# Designing a nanobody against a DUF2185 domain

The target is a DUF2185 domain-containing protein from Bacteroidota.

Target sequence: MNKKNFQEPLDTAVITTKYIVFGNSPILYVFHDEDGVWQFHGPEENINEDDAAIIRLDEMIKIDDSILSVSDLPVGWQAMRKDIYSDWRIVSPY

Starting nanobody, numbered sequentially along the chain: QVQLVESGGGLVQAGGSLRLSCAASGSIADMIRLGWYRQAPGKQRELVAAIVFGYLTFYADSVKGRFTLSRDNAKNTVYLQMNSLKPEDTAVYYCNVRDGTNYWGQGTQVTVSS

Computed backbone of the complex, before any changes:
């Protein structure tokens, strides 16, 4: 497991999907948006507002602590992986 | 390792009720998610009901108002109370709990006759 940590407080609100929170969707995409908000998504396409969920960062880590390995993702960058057994691929906005 | 054993399935007439039980071999008190899935013949497994972090709840639209998920931490048991059953509720029902690892039961058959 990666020993990196998020710089944000553990009670920071993050955006994810109902499929991750309630379902068994894996976390495959991590976004550190330009406004500083973290987002975590699975394989589902065409996510809309009704599919979104907002939870705390510490709750997100409890779901899948592998996201700690990309906790240093710079603002505006994203990470993605093929499946939960694959390494993260880092994608620059530039 | 947590083993899960579902029980309480069976044959019931439409409009009837069943209560499914899921006995866990270990503590469920600190599980991140507790839930029930179902799979009808020829269909994909679908989430029926879940409770996450002990307070966030989900029910599929098709079961809202009819099904209630509950738990008894002292007995390490998760329940699904199913009321006003319909033939379309016919499926194998699977218990699921998660602590970072997903644990699944073997399933219990529910058959609702018209």

All structures and binding effects here come from computation, and none has been measured.

## The contacts around the target's Phe22

Round 1 tries R33N in CDR1, which is likely to be highly detrimental to binding relative to the starting design. The binder's Arg33 hydrogen bonds to the backbone of the target's Ile20, Val21 and Gly23, bonds to Asn24 as well, and rests against Phe22. With Asn there, no reliable complex emerges. The shorter side chain presumably gives up that network without enough in return. The starting sequence remains the working design.

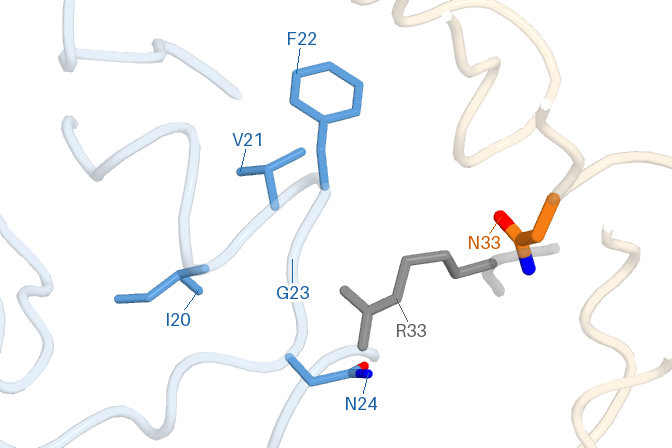
R33N beside the target's Ile20 through Asn24, with the old side chain in gray, the new one in orange and target residues in blue. In every panel, a dashed line is a polar contact in that particular model; the text follows the consensus of the predictions, so the two can differ.

Round 2 pairs V52T with L56E in CDR2, and binding is expected to decrease sharply. The binder's Val52 sits against the target's Val21 and Phe22, and its Leu56 also leans on Phe22. The variant cannot be placed with confidence. Bringing a hydroxyl and a negative charge to a greasy patch is probably costly, though the effects cannot be separated.

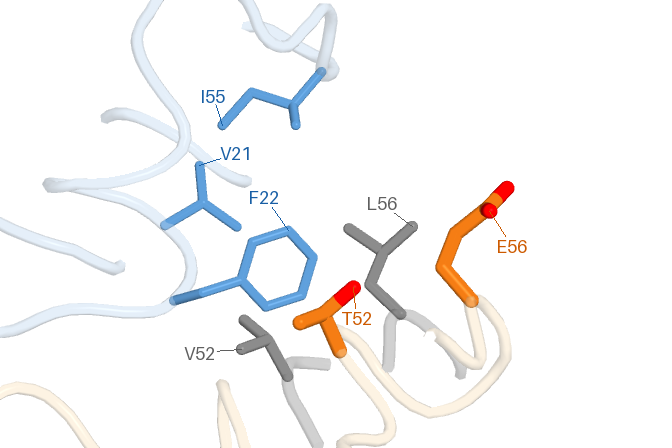
V52T and L56E with the target's Val21, Phe22 and Ile55.

Given F58I in round 3, predicted binding drops steeply. The binder's Phe58, in CDR2, meets the target's Phe22, and the Ile variant finds no dependable binding position. Ile is hydrophobic too, so the loss suggests that this site needs the reach or flat face of a ring.

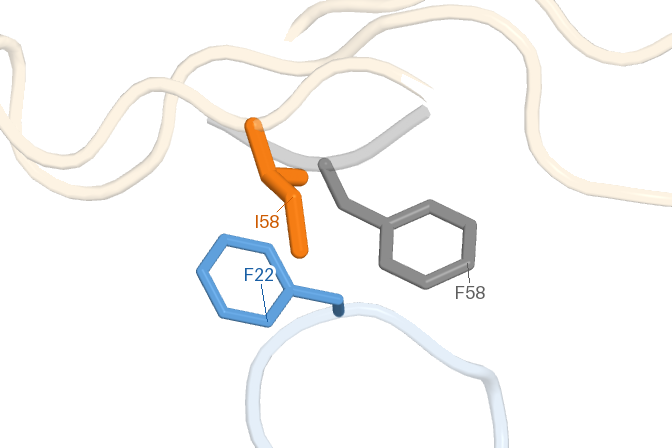
F58I next to the target's Phe22.

## The CDR loops, from the target's Asn24 to its Ile63

Next to the working design, round 4's N96R variant is predicted to bind far worse. The binder's Asn96, in CDR3, has no steady contact with the target, and the variant's placement is uncertain, so lost contacts do not explain this. A long, charged side chain may be hard to accommodate near the target's Gly23 and Asn24.

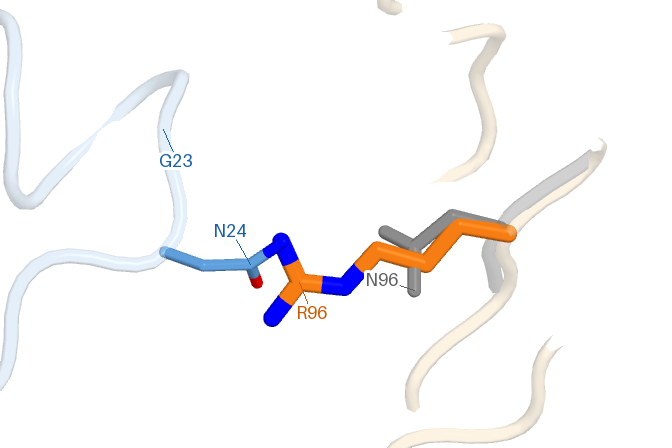
N96R, laid onto the earlier design's pose, with the target's Gly23 and Asn24.

With V52N in round 5, affinity will probably decrease a great deal. The hydrophobic contact between the binder's Val52 and the target's Val21 and Phe22 gives way to an unresolved complex. This time position 52 changes alone, which supports the idea that a polar group is poorly suited to this patch.

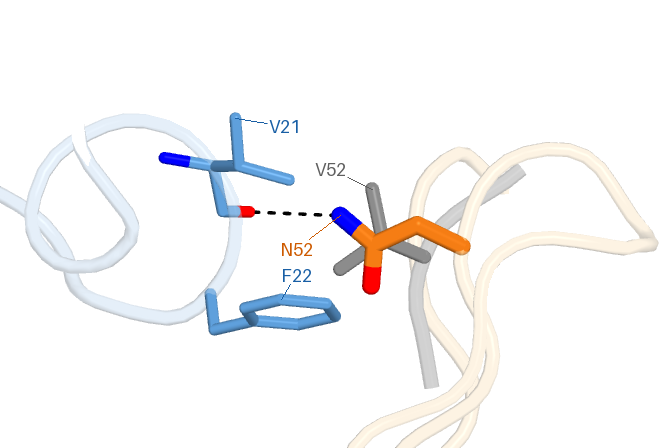
V52N beside the target's Val21 and Phe22.

Round 6 combines I32L in CDR1 with Y55G in CDR2, a pair likely to be very harmful to binding. The binder's Ile32 lies against the target's helical Lys62 and Ile63, while its Tyr55 hydrogen bonds to Glu59. No trustworthy arrangement is found for the variant. Gly removes the bonding side chain and may loosen the loop, but the change in branching at position 32 could also matter.

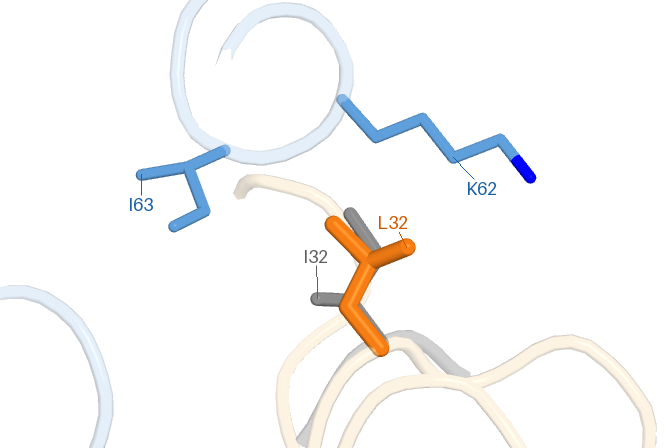
I32L with the target's Lys62 and Ile63.

Once L56I and R98G are introduced in round 7, binding is expected to fall a long way. The binder's Leu56 contacts the target's Phe22, and Arg98 in CDR3 hydrogen bonds to the backbone of the target's Ile63. The variant does not settle convincingly on the target. Gly cannot replace Arg's side-chain bond, and Ile may fit Phe22 differently, so either could be responsible.

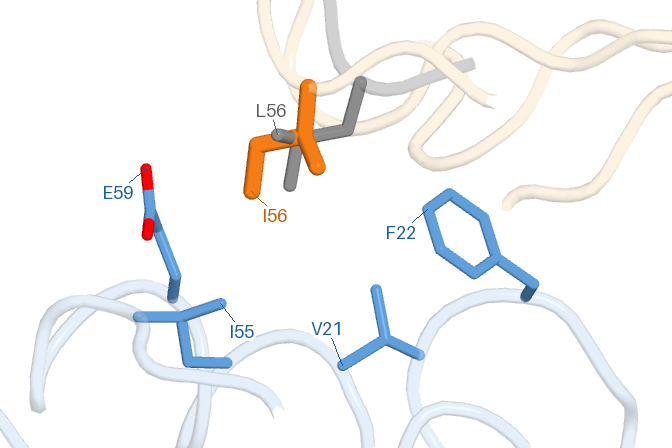
L56I with the target's Val21, Phe22, Ile55 and Glu59.

Given F53Q in round 8, computed binding drops heavily. The binder's Phe53, in CDR2, lies across the target's Glu59, Lys62 and Ile63, whereas the Gln variant has no well-defined placement. Glu and Lys have charged tips, but their stems are hydrocarbon. Together with Ile63, they seem to form a surface that prefers nonpolar cover. None of the substitutions so far is carried forward.

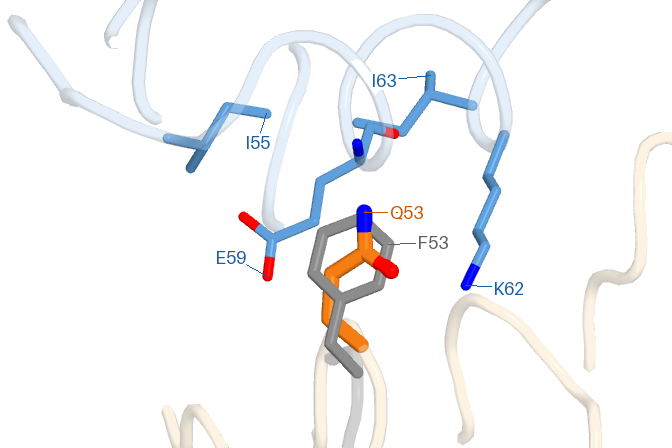
F53Q, laid onto the earlier design's pose, with the target's Ile55, Glu59, Lys62 and Ile63.

Round 9's variant, with R33S in CDR1 and A50S in CDR2, is predicted to bind better than the working design. The binder's Ser33 makes no steady contact, giving up Arg's network along the target's Ile20 to Asn24. Ser50 only grazes the target's Phe22, as Ala did. The gain appears elsewhere, as the binder's Arg98 now hydrogen bonds to the backbone of the target's Val21.

A small residue at position 33 may leave room for Arg98 to reach that backbone. Arg33 is evidently replaceable, although the difference from round 1 could come from Ser33, Ser50 or both. Both enter the working design.

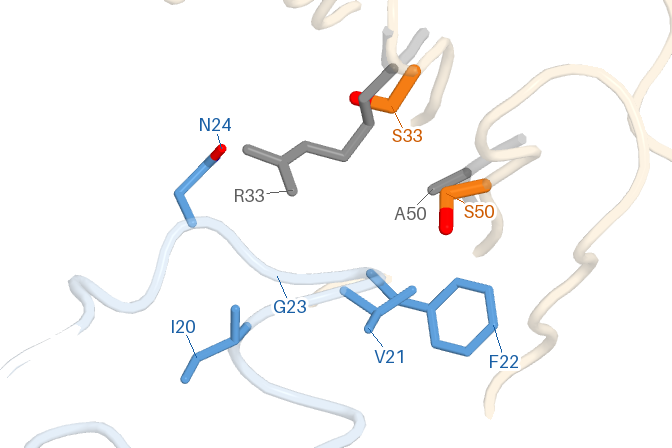
R33S and A50S with the target's Ile20 through Asn24.

With F53D and L56Y in round 10, affinity will probably decrease severely. The binder's Phe53 covers the target's Glu59, Lys62 and Ile63, and its Leu56 adjoins Phe22, but the variant yields no credible complex. Asp strips away nonpolar surface and puts a negative charge near Glu59, while Tyr may crowd Phe22. Neither is kept.

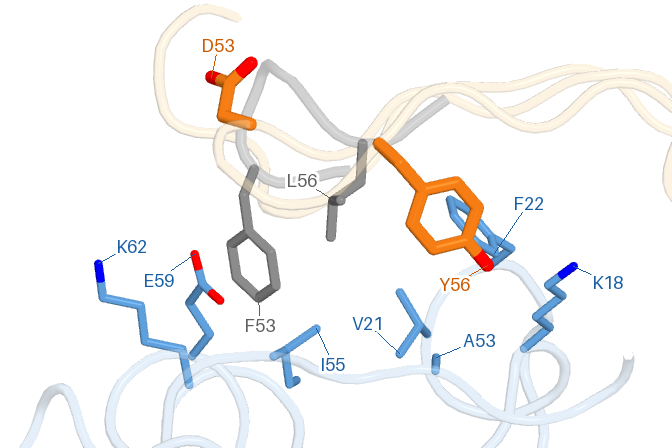
F53D and L56Y, laid onto the earlier design's pose, with target residues including Val21, Phe22, Glu59 and Lys62.

## CDR3 and the target's Gly23–Asn24 loop

Round 11 tests R98H, which is likely detrimental to binding relative to the working design. Here the binder's Arg98 hydrogen bonds to the backbone of the target's Val21 and Gly23, while His98 merely brushes Asn24. The binder's Asn96 picks up a hydrogen bond to Asn24, apparently too little to make up for His's shorter reach. Arg98 stays.

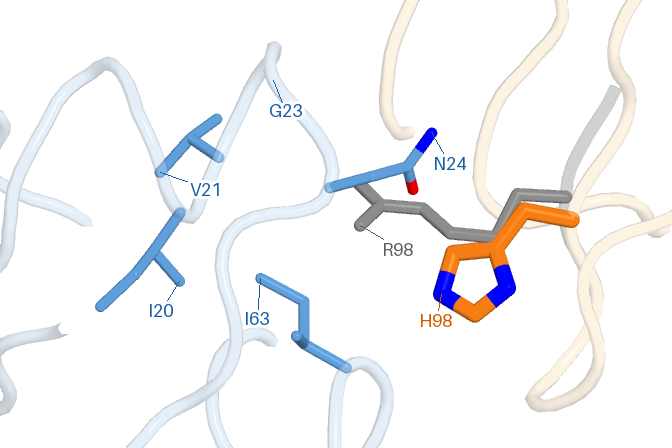
R98H with the target's Ile20, Val21, Gly23, Asn24 and Ile63.

Once round 12 brings in T57K in CDR2 and N102D in CDR3, binding is expected to decrease. The binder's position 57 skims the target's Phe22 as either Thr or Lys, and position 102 hydrogen bonds to the target's Asn24 as either Asn or Asp. These unchanged contacts do not explain the decline, and the pair is set aside.

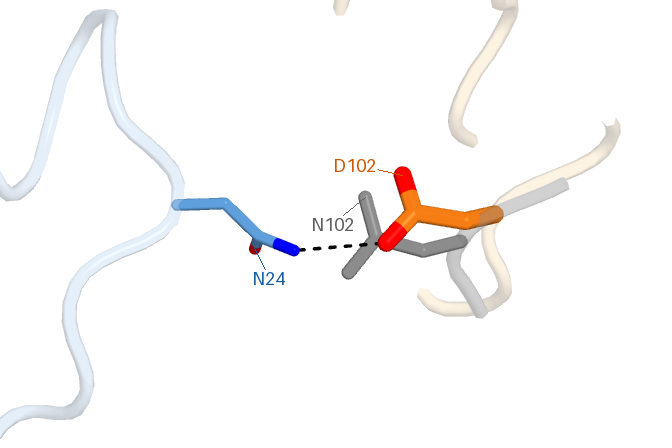
N102D next to the target's Asn24.

## The target's helix and the neighbouring loop

Given F53L in round 13, predicted binding rises. The binder's Leu53 keeps Phe's contacts with the target's Glu59 and Lys62, while its Val52 shifts from the target's Val21 to Ile63. The binder's Ser50 gains a hydrogen bond to the backbone of the target's Phe22, and framework Tyr37 gains one to the backbone of Asn24. Arg98 loses its bond to the Val21 backbone.

Leu preserves the nonpolar character that Gln and Asp lack, and its smaller size may let the whole binder settle a little differently. F53L joins the working design.

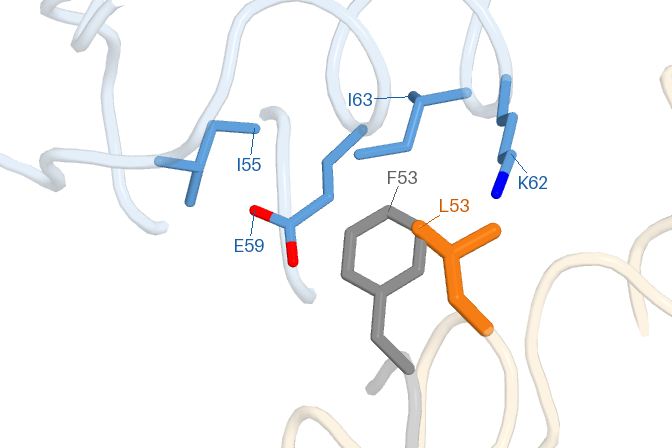
F53L with the target's Ile55, Glu59, Lys62 and Ile63.

Next to this working design, round 14's R98H and N102D variant is predicted to bind about equally well. The binder's Arg98 now has only glancing contacts, and His98 replaces them by resting against the target's Asn24. Asp102 retains the hydrogen bond to Asn24, though it nestles less closely than Asn. The binder's Ser33 gains a bond to Asn24, while Tyr37 loses its bonds there.

Replacing Arg98 may cost less than in round 11 because it is doing less here, though N102D complicates the comparison. The working design is unchanged.

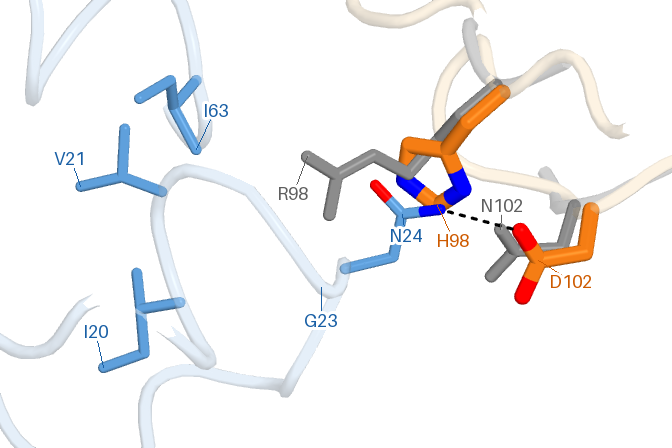
R98H and N102D with the target's Ile20, Val21, Gly23, Asn24 and Ile63.

With S33N and N102D in round 15, affinity will probably decrease. Unlike Ser33, the binder's Asn33 hydrogen bonds to the backbone of the target's Phe22. However, Asp102 keeps only a faint touch on the target's Asn24, where Asn102 sat close and bonded, and the binder's Tyr37 also loses its bonds to Asn24. The weaker hold on that loop seems to outweigh the new bond, and neither substitution is kept.

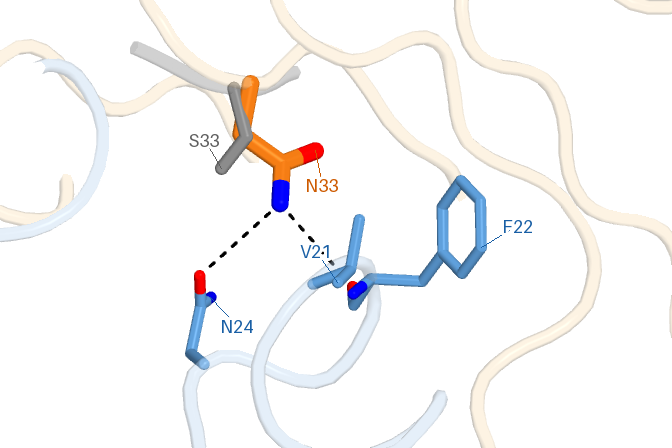
S33N with the target's Val21, Phe22 and Asn24.

Round 16 introduces N96F and N102L in CDR3, a pair likely to be beneficial for binding. The binder's Phe96 presses against the target's Asn24, which Asn96 hardly reached. Leu102 stays against Asn24 but gives up Asn102's hydrogen bond. The binder's Ser33 now bonds to Asn24, Tyr37 switches from Asn24 to the backbone of the target's Gly23, and Ile32 loses contact with the target's Ile63.

A polar target residue can apparently be enclosed by nonpolar side chains while another neighbour supplies a hydrogen bond. Phe's predicted fit also suggests that Arg's trouble in round 4 was more than bulk. The two substitutions share the credit, and both are carried forward.

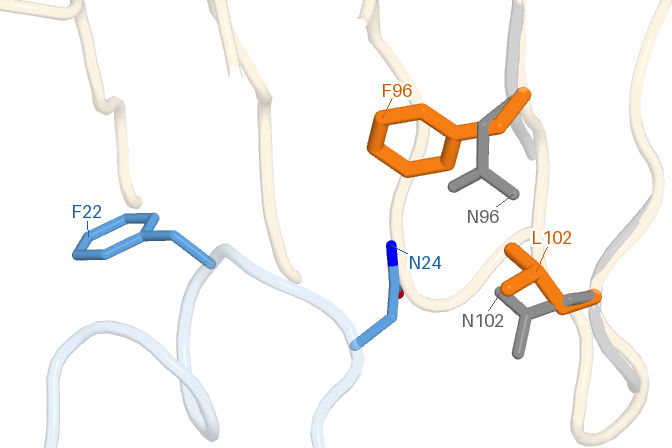
N96F and N102L with the target's Phe22 and Asn24.

Once L53S and F58G are made in round 17, binding is expected to decrease drastically. In the working design, the binder's Leu53 lies against the target's Glu59, Lys62 and Ile63, and its Phe58 against Phe22. The variant has no reliable binding geometry. Both substitutions remove hydrophobic surface at positions that were sensitive in rounds 3 and 8, and neither is kept.

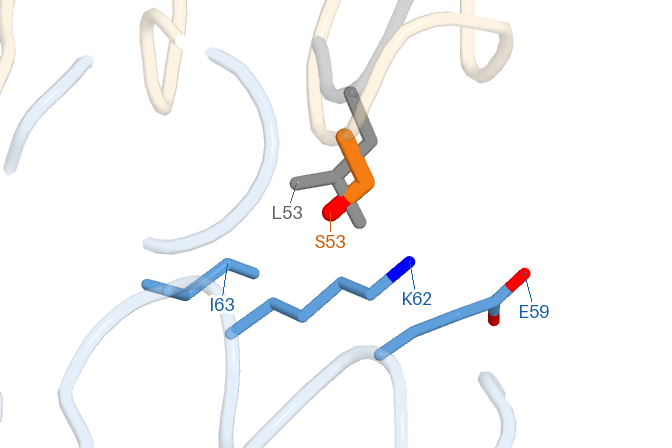
L53S with the target's Glu59, Lys62 and Ile63.

## What this target wants from a binder

The best design is the one from round 16, carrying R33S, A50S, F53L, N96F and N102L. It is predicted to bind far better than the starting nanobody, with a confidently modelled interface.

Final sequence: QVQLVESGGGLVQAGGSLRLSCAASGSIADMISLGWYRQAPGKQRELVASIVLGYLTFYADSVKGRFTLSRDNAKNTVYLQMNSLKPEDTAVYYCFVRDGTLYWGQGTQVTVSS

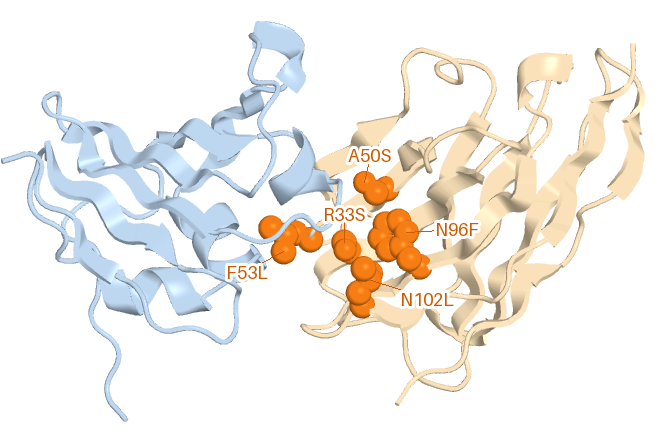
The final complex, with the target in pale blue, the binder in pale orange and side chains that differ from the start as orange spheres.

The predictions favor a hydrophobic cradle for the target's Phe22, formed by the binder's Leu47, Val52, Leu56 and Phe58. Single substitutions support a nonpolar residue at 52 and an aromatic ring at 58. Against the target's Glu59, Lys62 and Ile63, they favor a nonpolar side chain at binder position 53, with Leu ahead of Phe. The binder's Tyr55 and Arg98 add hydrogen bonds to Glu59 and the Ile63 backbone, respectively.

Around the target's Asn24, the favored arrangement pairs the binder's Phe96 and Leu102 with a small hydrogen-bonding Ser33. The binder's Ser50 and Tyr37 bond to the nearby backbone at the target's Phe22 and Gly23.

The predictions argue against polar residues at binder positions 52 and 53, loss of the ring at 58, Arg at 96 and Asn at 33. No variant with Asp102 improves predicted binding, though it is never tested alone. Overall, they favor close nonpolar packing backed by well-placed hydrogen bonds, even when that means giving up bonds the starting design had.